Designing a nanobody against nuclear transport factor 2

The target is nuclear transport factor 2 from Gammaproteobacteria: MVTYERAVEVADTYMQAMSAQDWAAVMELYAEDAVLEDPVGSEVKIGKLAITDFYFGIGETNITCTRTGTVRFANAEMVFPFQCIMRSEDGAMKIDIIDHFILNGEGLIIQMRAFWGPETAGPYEES

The starting nanobody, numbered sequentially along its chain, is: DVQLQASGGGSVQAGGSLRLSCVASQNISGIKFSGWYRQVPGSQRERVALINKKSTLYAGSVEGRFTISRDNAKNSIYLQMNNLKPEDSAVYYCRANLDYDYWGQGTQVTVSS

Computed backbone of the complex, before any changes:
């Protein structure tokens, strides 16, 4: 049975791996037959090969992702808020995102949907 | 359009080494990621390695033996293959991903026992 502690571990490991652009570490969180929809409404990526291409396709953008609230967890499903800061020579952009993960019995992601769009993205001013 | 030219294949005995090269016709600094794939007749193309600026990923069957690298100054992607086994025999294809996928023509690797 998947525990809340495992769900928090998955969320925080995802933040760390995304912030390091360590796509191999991100992929260790996914089951072989997982599906990804990121953002919701875009083309669904089916299976680890397509999902790996998605993450490697983020390219050379410097990204820092930080969880901004508690993980909500029920019935092996989890939803959590986070913010990604993307930096380039032209400045920084932020995106506020909510991810929904469904975990299998081994605590691996079998379905991932990311909720974000232009209404929750904008310039980020470094303090 | 980017054209990829793969080379460096050949025949080698088990335990040997080969270095594959993939030369792009244009500047590859804008590539999102690059990779090497392999295919035996009658099978689906298998991903061997991926690389971008910050990360690499290898198939479990080659990890520790193969190393992917990229040299932007030479517009080249390499695969160093050490401790080769007969099951590594295949046609190897390089891949470069920008807005579209570009593939090399393939280079044959044959490993004899």
């Amino acid at each position: 049975m998947v525990t809340y502690e495992r769900a928090v571990e998955v969320a925080d490991t995802y933040m760390q791996a995304m912030s390091a652009q360590d796509w191999a570490a991100v992929m260790e969180l996914y089951a072989e037959d997982a599906v990804l929809e990121d953002p919701v409404g875009s083309e669904v990526k089916i299976g680890k090969l397509a999902i790996t291409d998605f993450y490697f396709g983020i390219g050379e953008t410097n990204i820092t992702c930080t969880r901004t609230g508690t993980v909500r967890f029920a019935n092996a499903e989890m939803v959590f808020p986070f913010q990604c800061i993307m930096r380039s020579e032209d400045g920084a952009m932020k995106i506020d995102i909510i991810d929904h993960f469904i975990l299998n019995g081994e605590g691996l992601i079998i379905q991932m949907r990311a909720f974000w769009g232009p209404e929750t993205a904008g310039p980020y001013e470094e303090s | 359009d980017v054209q990829l030219q793969a080379s460096g294949g050949g025949s080698v005995q088990a335990g040997g080494s080969l270095r594959l090269s993939c030369v792009a016709s244009q500047n590859i600094s804008g590539i999102k990621f690059s990779g090497w794939y392999r295919q035996v007749p009658g099978s689906q193309r298998e991903r061997v390695a991926l690389i971008n600026k910050k990360s690499t990923l290898y198939a479990g069957s080659v990890e520790g033996r193969f190393t992917i690298s990229r040299d932007n100054a030479k517009n080249s992607i390499y695969l160093q293959m050490n401790n080769l086994k007969p099951e590594d025999s295949a046609v190897y294809y390089c891949r470069a991903n920008l807005d579209y996928d570009y593939w090399g023509q393939g280079t044959q690797v044959t490993v004899s026992s």

The complexes described here are computer models, and every binding outcome is predicted from them rather than measured.

Variant 1. The starting design, our first working design, receives S29D, L50Y and K54R. Binder Ser29 in CDR1 grazes target Glu60; in CDR2, Leu50 rests on target Phe56, and Lys54 hydrogen-bonds to target Gln21 and Asn62. The predicted effect is strongly negative, and the variant has no reliable pose. Aspartate may repel the glutamate, or tyrosine may crowd Phe56.

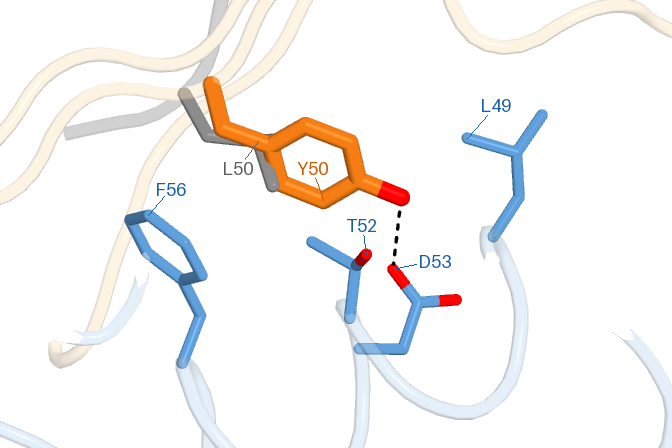
L50Y near target Leu49, Thr52, Asp53 and Phe56, with the old side chain gray, the new one orange and target residues blue. The close-ups each come from a single predicted structure, whose polar contacts are dashed; the text goes by what most predictions agree on, which may be fewer bonds.

Variant 2. S29D and K54R are now combined with L57I. Binder Leu57, in CDR2, lies against target Ala24 and Phe56. The predicted effect is again strongly negative, with no dependable placement. Leu50 is intact here, so the tyrosine was not needed for such a loss; the two shared mutations remain suspects.

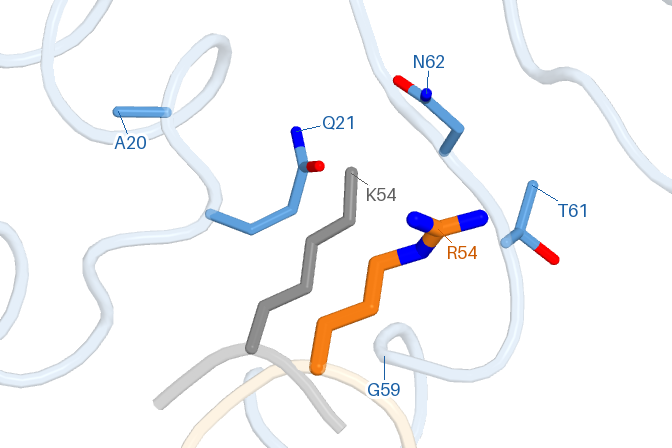
K54R with target Ala20, Gln21 and Asn62.

Variant 3. K53R joins K54R and L57I, all in CDR2. Binder Lys53 packs against target Glu60. A large negative effect is predicted, and no convincing complex forms. These mutations preserve charge and hydrophobicity, which suggests that side-chain shape matters in this loop.

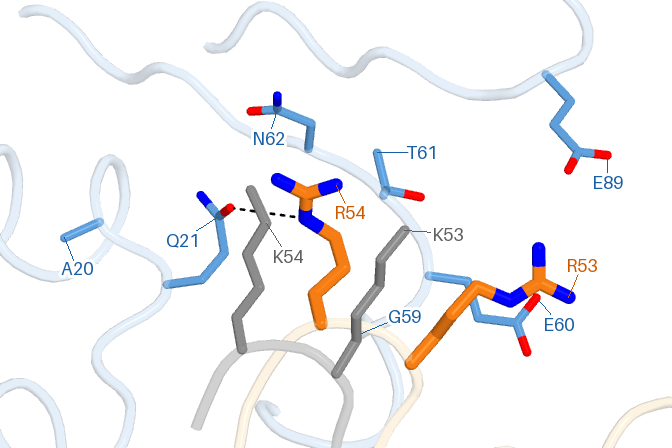
K54R and K53R near target Gln21, Glu60 and Asn62.

Variant 4. The mutations are K32Y, K53R and R95K. Binder Lys32 in CDR1 lies over target Gly57, Lys53 meets target Glu60, and Arg95 in CDR3 forms a salt bridge with target Asp53. The predicted effect is very negative, leaving the pose uncertain. Lysine keeps the charge at 95 but has less reach than arginine and lacks its forked hydrogen-bonding group, one possible cause.

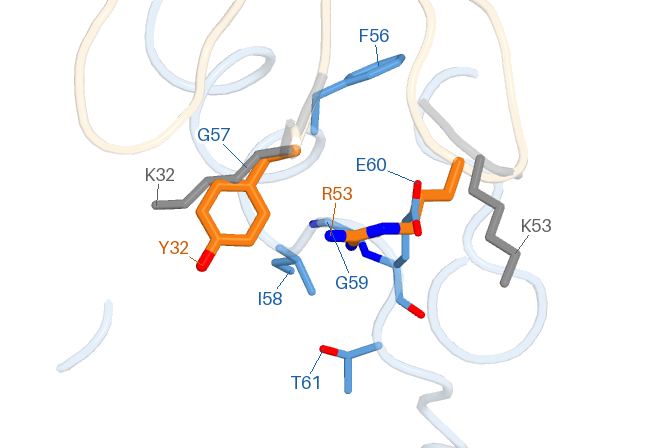
K32Y and K53R laid onto the working design's pose, near target Gly57 and Glu60.

Variant 5. Next come F33N, K54Q and L57W. Binder Phe33 in CDR1 covers target Asp53, Phe56 and Gly57, while Lys54 bonds to target Gln21 and Asn62, and Leu57 touches target Ala24 and Phe56. The prediction is sharply negative, with no trustworthy pose. Asparagine cannot supply a ring's broad nonpolar surface, and tryptophan may be too large for the leucine's place.

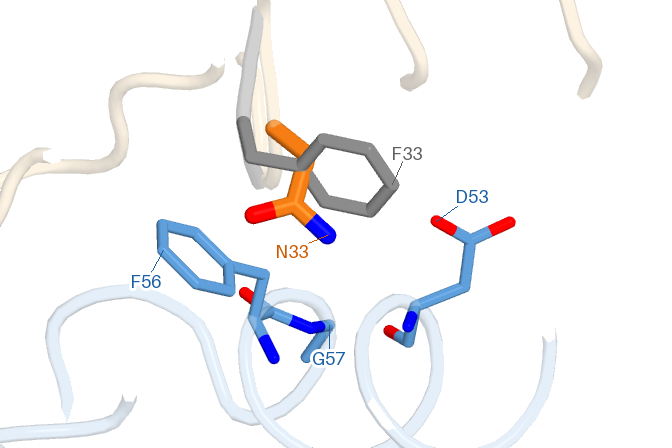
F33N laid onto the working design's pose, beside target Asp53, Phe56 and Gly57.

Variant 6. L50V, I51Y and N52D alter three consecutive CDR2 residues around target Phe56. Binder Leu50 packs on it, Ile51 brushes it, and Asn52 both touches it and hydrogen-bonds to its backbone. The predicted effect is heavily negative, and the binder finds no settled position. Valine may fall short of the ring, and aspartate brings a negative charge toward an already acidic surface.

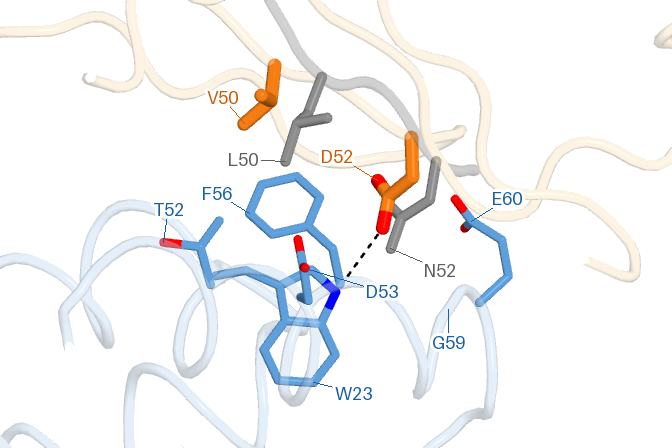
N52D and L50V near target Asp53, Phe56 and Glu60.

Variant 7. This variant carries N52Y, L57I and R95Q. Binder Asn52 and Leu57 both contact target Phe56, and Arg95 pairs with target Asp53. For the three together the predicted effect is strongly negative, without a credible pose. Glutamine cannot form a salt bridge, and tyrosine probably needs more room than position 52 offers.

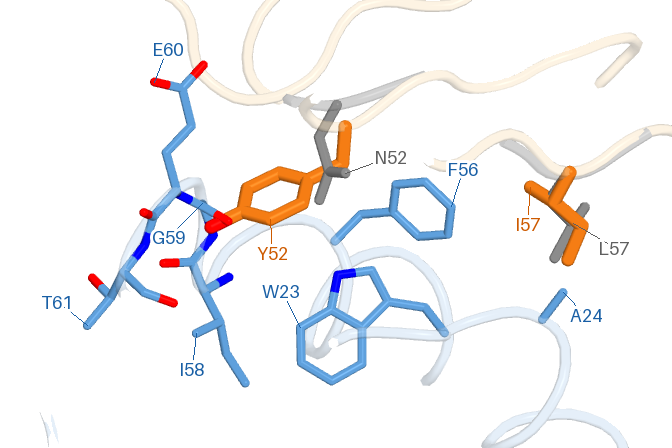
N52Y and L57I laid onto the working design's pose, near target Trp23, Ala24 and Phe56.

Variant 8. N52S is combined with K54R and L57I. Binder Asn52 bonds to the backbone of target Phe56, Lys54 to target Gln21 and Asn62, and Leu57 packs on target Ala24 and Phe56. The predicted effect is positive, and this becomes the working design. Ser52 still touches Phe56 but lacks the hydrogen bond, Arg54 holds Gln21 but not Asn62, and Ile57 keeps the leucine's partners. Elsewhere, binder Lys32 gains target Gly59, and Phe33 leaves target Asp53. Losing hydrogen bonds does not explain a gain, though a smaller residue at 52 may let the loop seat better. Recall that variants 2 and 3 also carry K54R and L57I: either serine makes that pair workable, or S29D and K53R are each harmful.

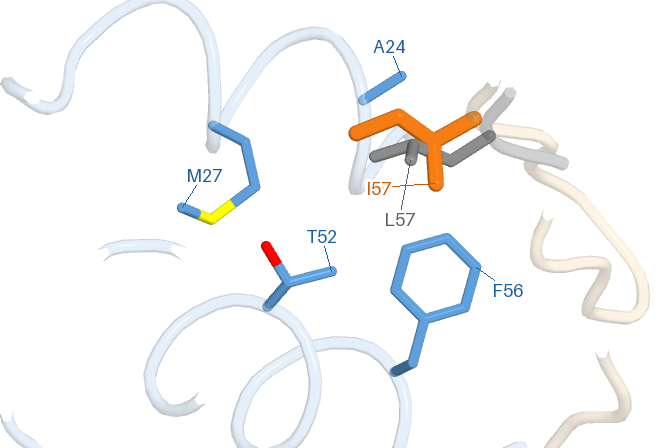
L57I among target Ala24, Met27, Thr52 and Phe56.

Variant 9. The new working design receives F33N, L50F and T56F. Binder Phe33 and Leu50 both press on target Phe56, and Thr56 in CDR2 skims target Ala24 and Phe56. The predicted effect is markedly negative, and no clear pose emerges. Rings added at other positions apparently cannot replace the one at 33, and they may cause crowding themselves.

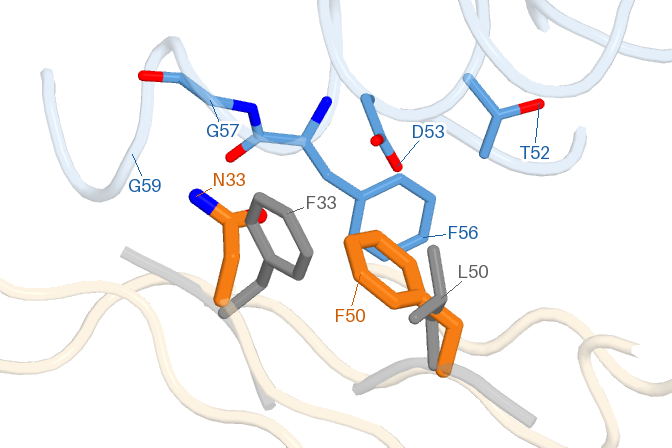
F33N and L50F laid onto the working design's pose, near target Asp53, Phe56 and Gly57.

Variant 10. Here the mutations are K53R, R54K and T56P. Binder Lys53 lies against target Glu60, Arg54 bonds to target Gln21, and Thr56 is at the interface's edge. They have a large negative predicted effect, with no reliable complex. Proline may distort CDR2, since it restricts the backbone and removes its amide hydrogen. K53R also recurs from variants 3 and 4, though never alone.

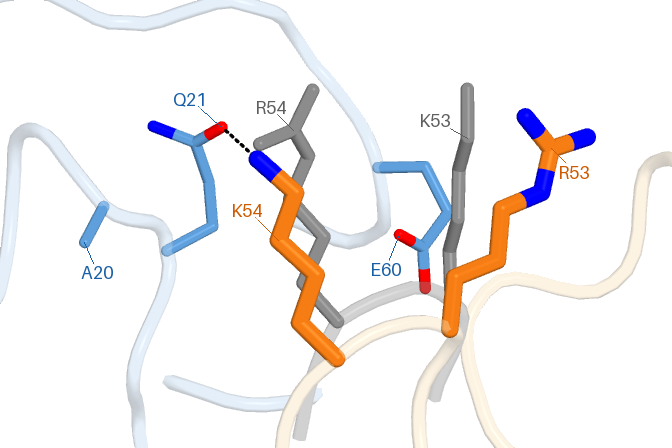
R54K and K53R with target Ala20, Gln21 and Glu60.

Variant 11. Consider F33K, S52W and S55I. Binder Phe33 and Ser52 touch target Phe56. Ser55, in CDR2, nestles against target Asp22, Trp23 and Phe56 and hydrogen-bonds to the backbone of Trp23 and Ala24. The predicted effect is severely negative, and the pose is unresolved. Isoleucine has no hydroxyl to offer that backbone, both serine sites gain bulk, and a charge replaces the ring at 33; any of these could be responsible.

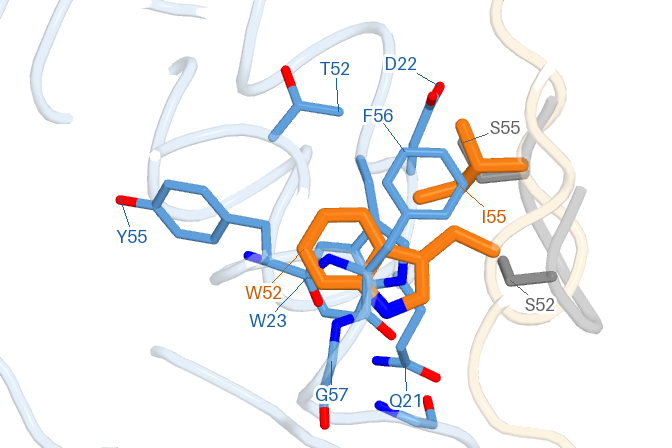
S55I and S52W laid onto the working design's pose, near target Asp22, Trp23 and Phe56.

Variant 12. K32Y comes with L50P and R54G. Binder Lys32 spans target Gly57 and Gly59, Leu50 meets target Phe56, and Arg54 holds target Gln21. Strongly negative is the predicted result, with no believable placement. Glycine removes the side chain that reaches Gln21, and proline may disrupt the strand leading into CDR2.

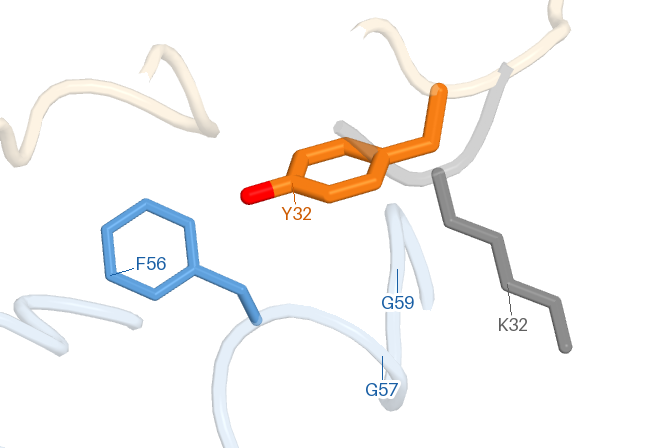
K32Y laid onto the working design's pose, by target Phe56, Gly57 and Gly59.

Variant 13. The mutations are I28L and I31L in CDR1, with T56S. Binder Ile28 has no lasting target contact, Ile31 grazes target Glu60, and Thr56 brushes target Ala24 and Phe56. The predicted effect is positive, so all three enter the working design. The new residues touch the target just as little, and contacts do not explain the gain. Each mutation removes a branch next to the backbone, which might help the loops take their bound shape.

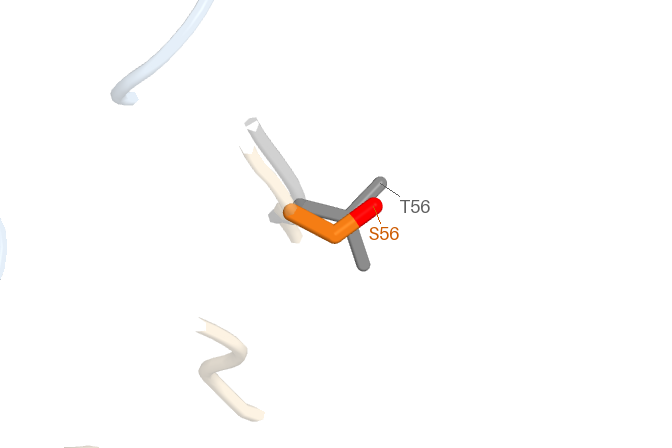
T56S, with no target residue close enough to be drawn.

Variant 14. L50H, S55Y and R95N replace binder residues that respectively pack on target Phe56, bond to the backbone of target Trp23 and Ala24, and pair with target Asp53. The predicted effect is deeply negative, and no firm pose results. Histidine is more polar than leucine, tyrosine is probably too large for the serine's niche, and asparagine gives up the salt bridge.

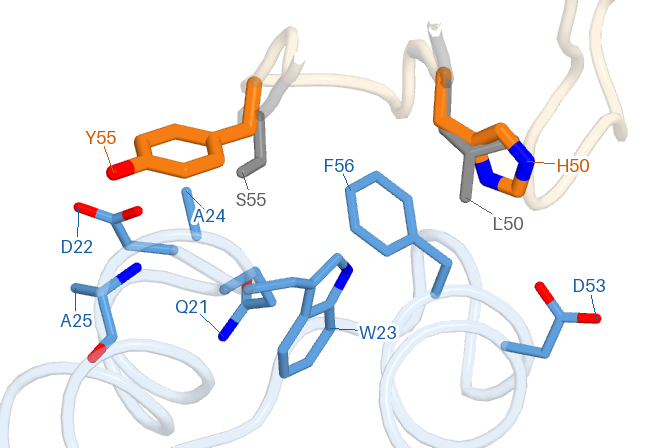
S55Y and L50H laid onto the working design's pose, near target Trp23, Ala24 and Phe56.

Variant 15. This variant makes K32N, S56T and D99N. Binder Lys32 covers target Gly57 and Gly59, Ser56 skims target Ala24 and Phe56, and Asp99 in CDR3 has no stable contact. The predicted effect is negative. Asn32 keeps both glycine contacts and adds a hydrogen bond to the Gly57 backbone, Thr56 brushes only Ala24, and Asn99 stays clear of the target. The added bond does not rescue the variant, perhaps because lysine's charge is useful near an acidic surface.

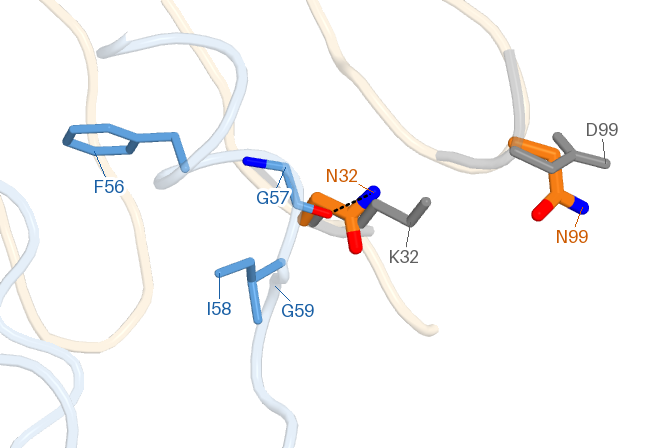
K32N and D99N, with target Phe56, Gly57 and Gly59.

Variant 16. K32N and S56T are paired with R54K, where binder Arg54 packs on and bonds to target Gln21. Here too the predicted effect is negative. Lys54 preserves those contacts, Asn32 touches both target glycines without a hydrogen bond, and Thr56 grazes only target Ala24. The two mutations shared with variant 15 are the likely cause, but they cannot be separated.

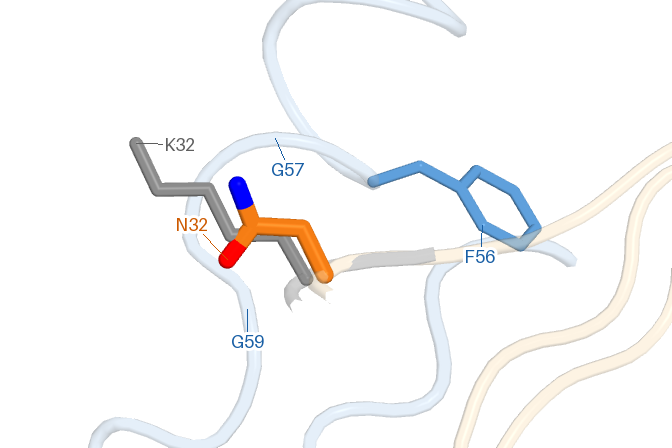
K32N beside target Phe56, Gly57 and Gly59.

The best design overall is variant 13, carrying I28L, I31L, N52S, K54R, T56S and L57I: DVQLQASGGGSVQAGGSLRLSCVASQNLSGLKFSGWYRQVPGSQRERVALISKRSSIYAGSVEGRFTISRDNAKNSIYLQMNNLKPEDSAVYYCRANLDYDYWGQGTQVTVSS

Its predicted binding is far better than that of the start, although the modeled interface is only moderately certain.

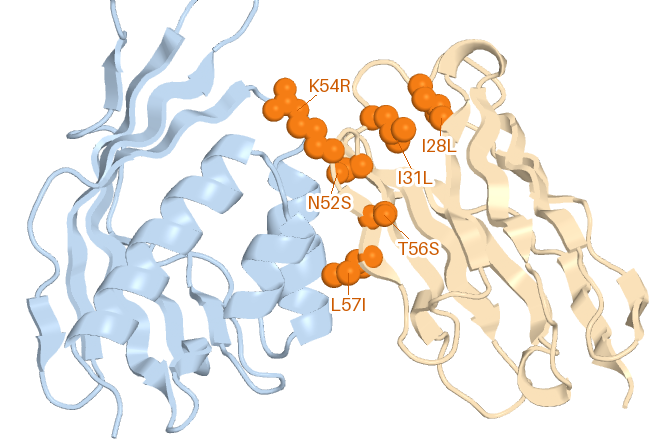
The final complex, with the target pale blue, the binder pale orange and the side chains that differ from the start as orange spheres.

What does this target want? Because mutations always come in groups, preferences at single positions are inferences. The predictions favor enclosing the helical target residue Phe56 with binder Phe33, Leu50 and Ile57, the last also reaching target Met27. Beside these nonpolar residues they favor small polar ones: Ser52 against Phe56, and Ser55 bonded to the backbone of target Trp23 and Ala24.

Around this core, the predictions favor long, positively charged side chains. Binder Arg95 pairs with target Asp53, framework Arg70 forms a salt bridge with target Glu60, and Lys53 packs against that same glutamate. Arg54 bonds to target Gln21, Lys32 covers target Gly57 and Gly59, and framework Arg47 rests on target Leu49 and Thr52. At the margins, the favored set is Leu28, Leu31 and Ser56.

The predictions disfavor variants with bulky residues at binder positions 52 or 55, aspartate at 29 or 52, proline in CDR2, or the tested replacements for Lys32, Phe33, Leu50, Lys53 and Arg95. They favor keeping the core and its charged rim while making small changes in side-chain shape.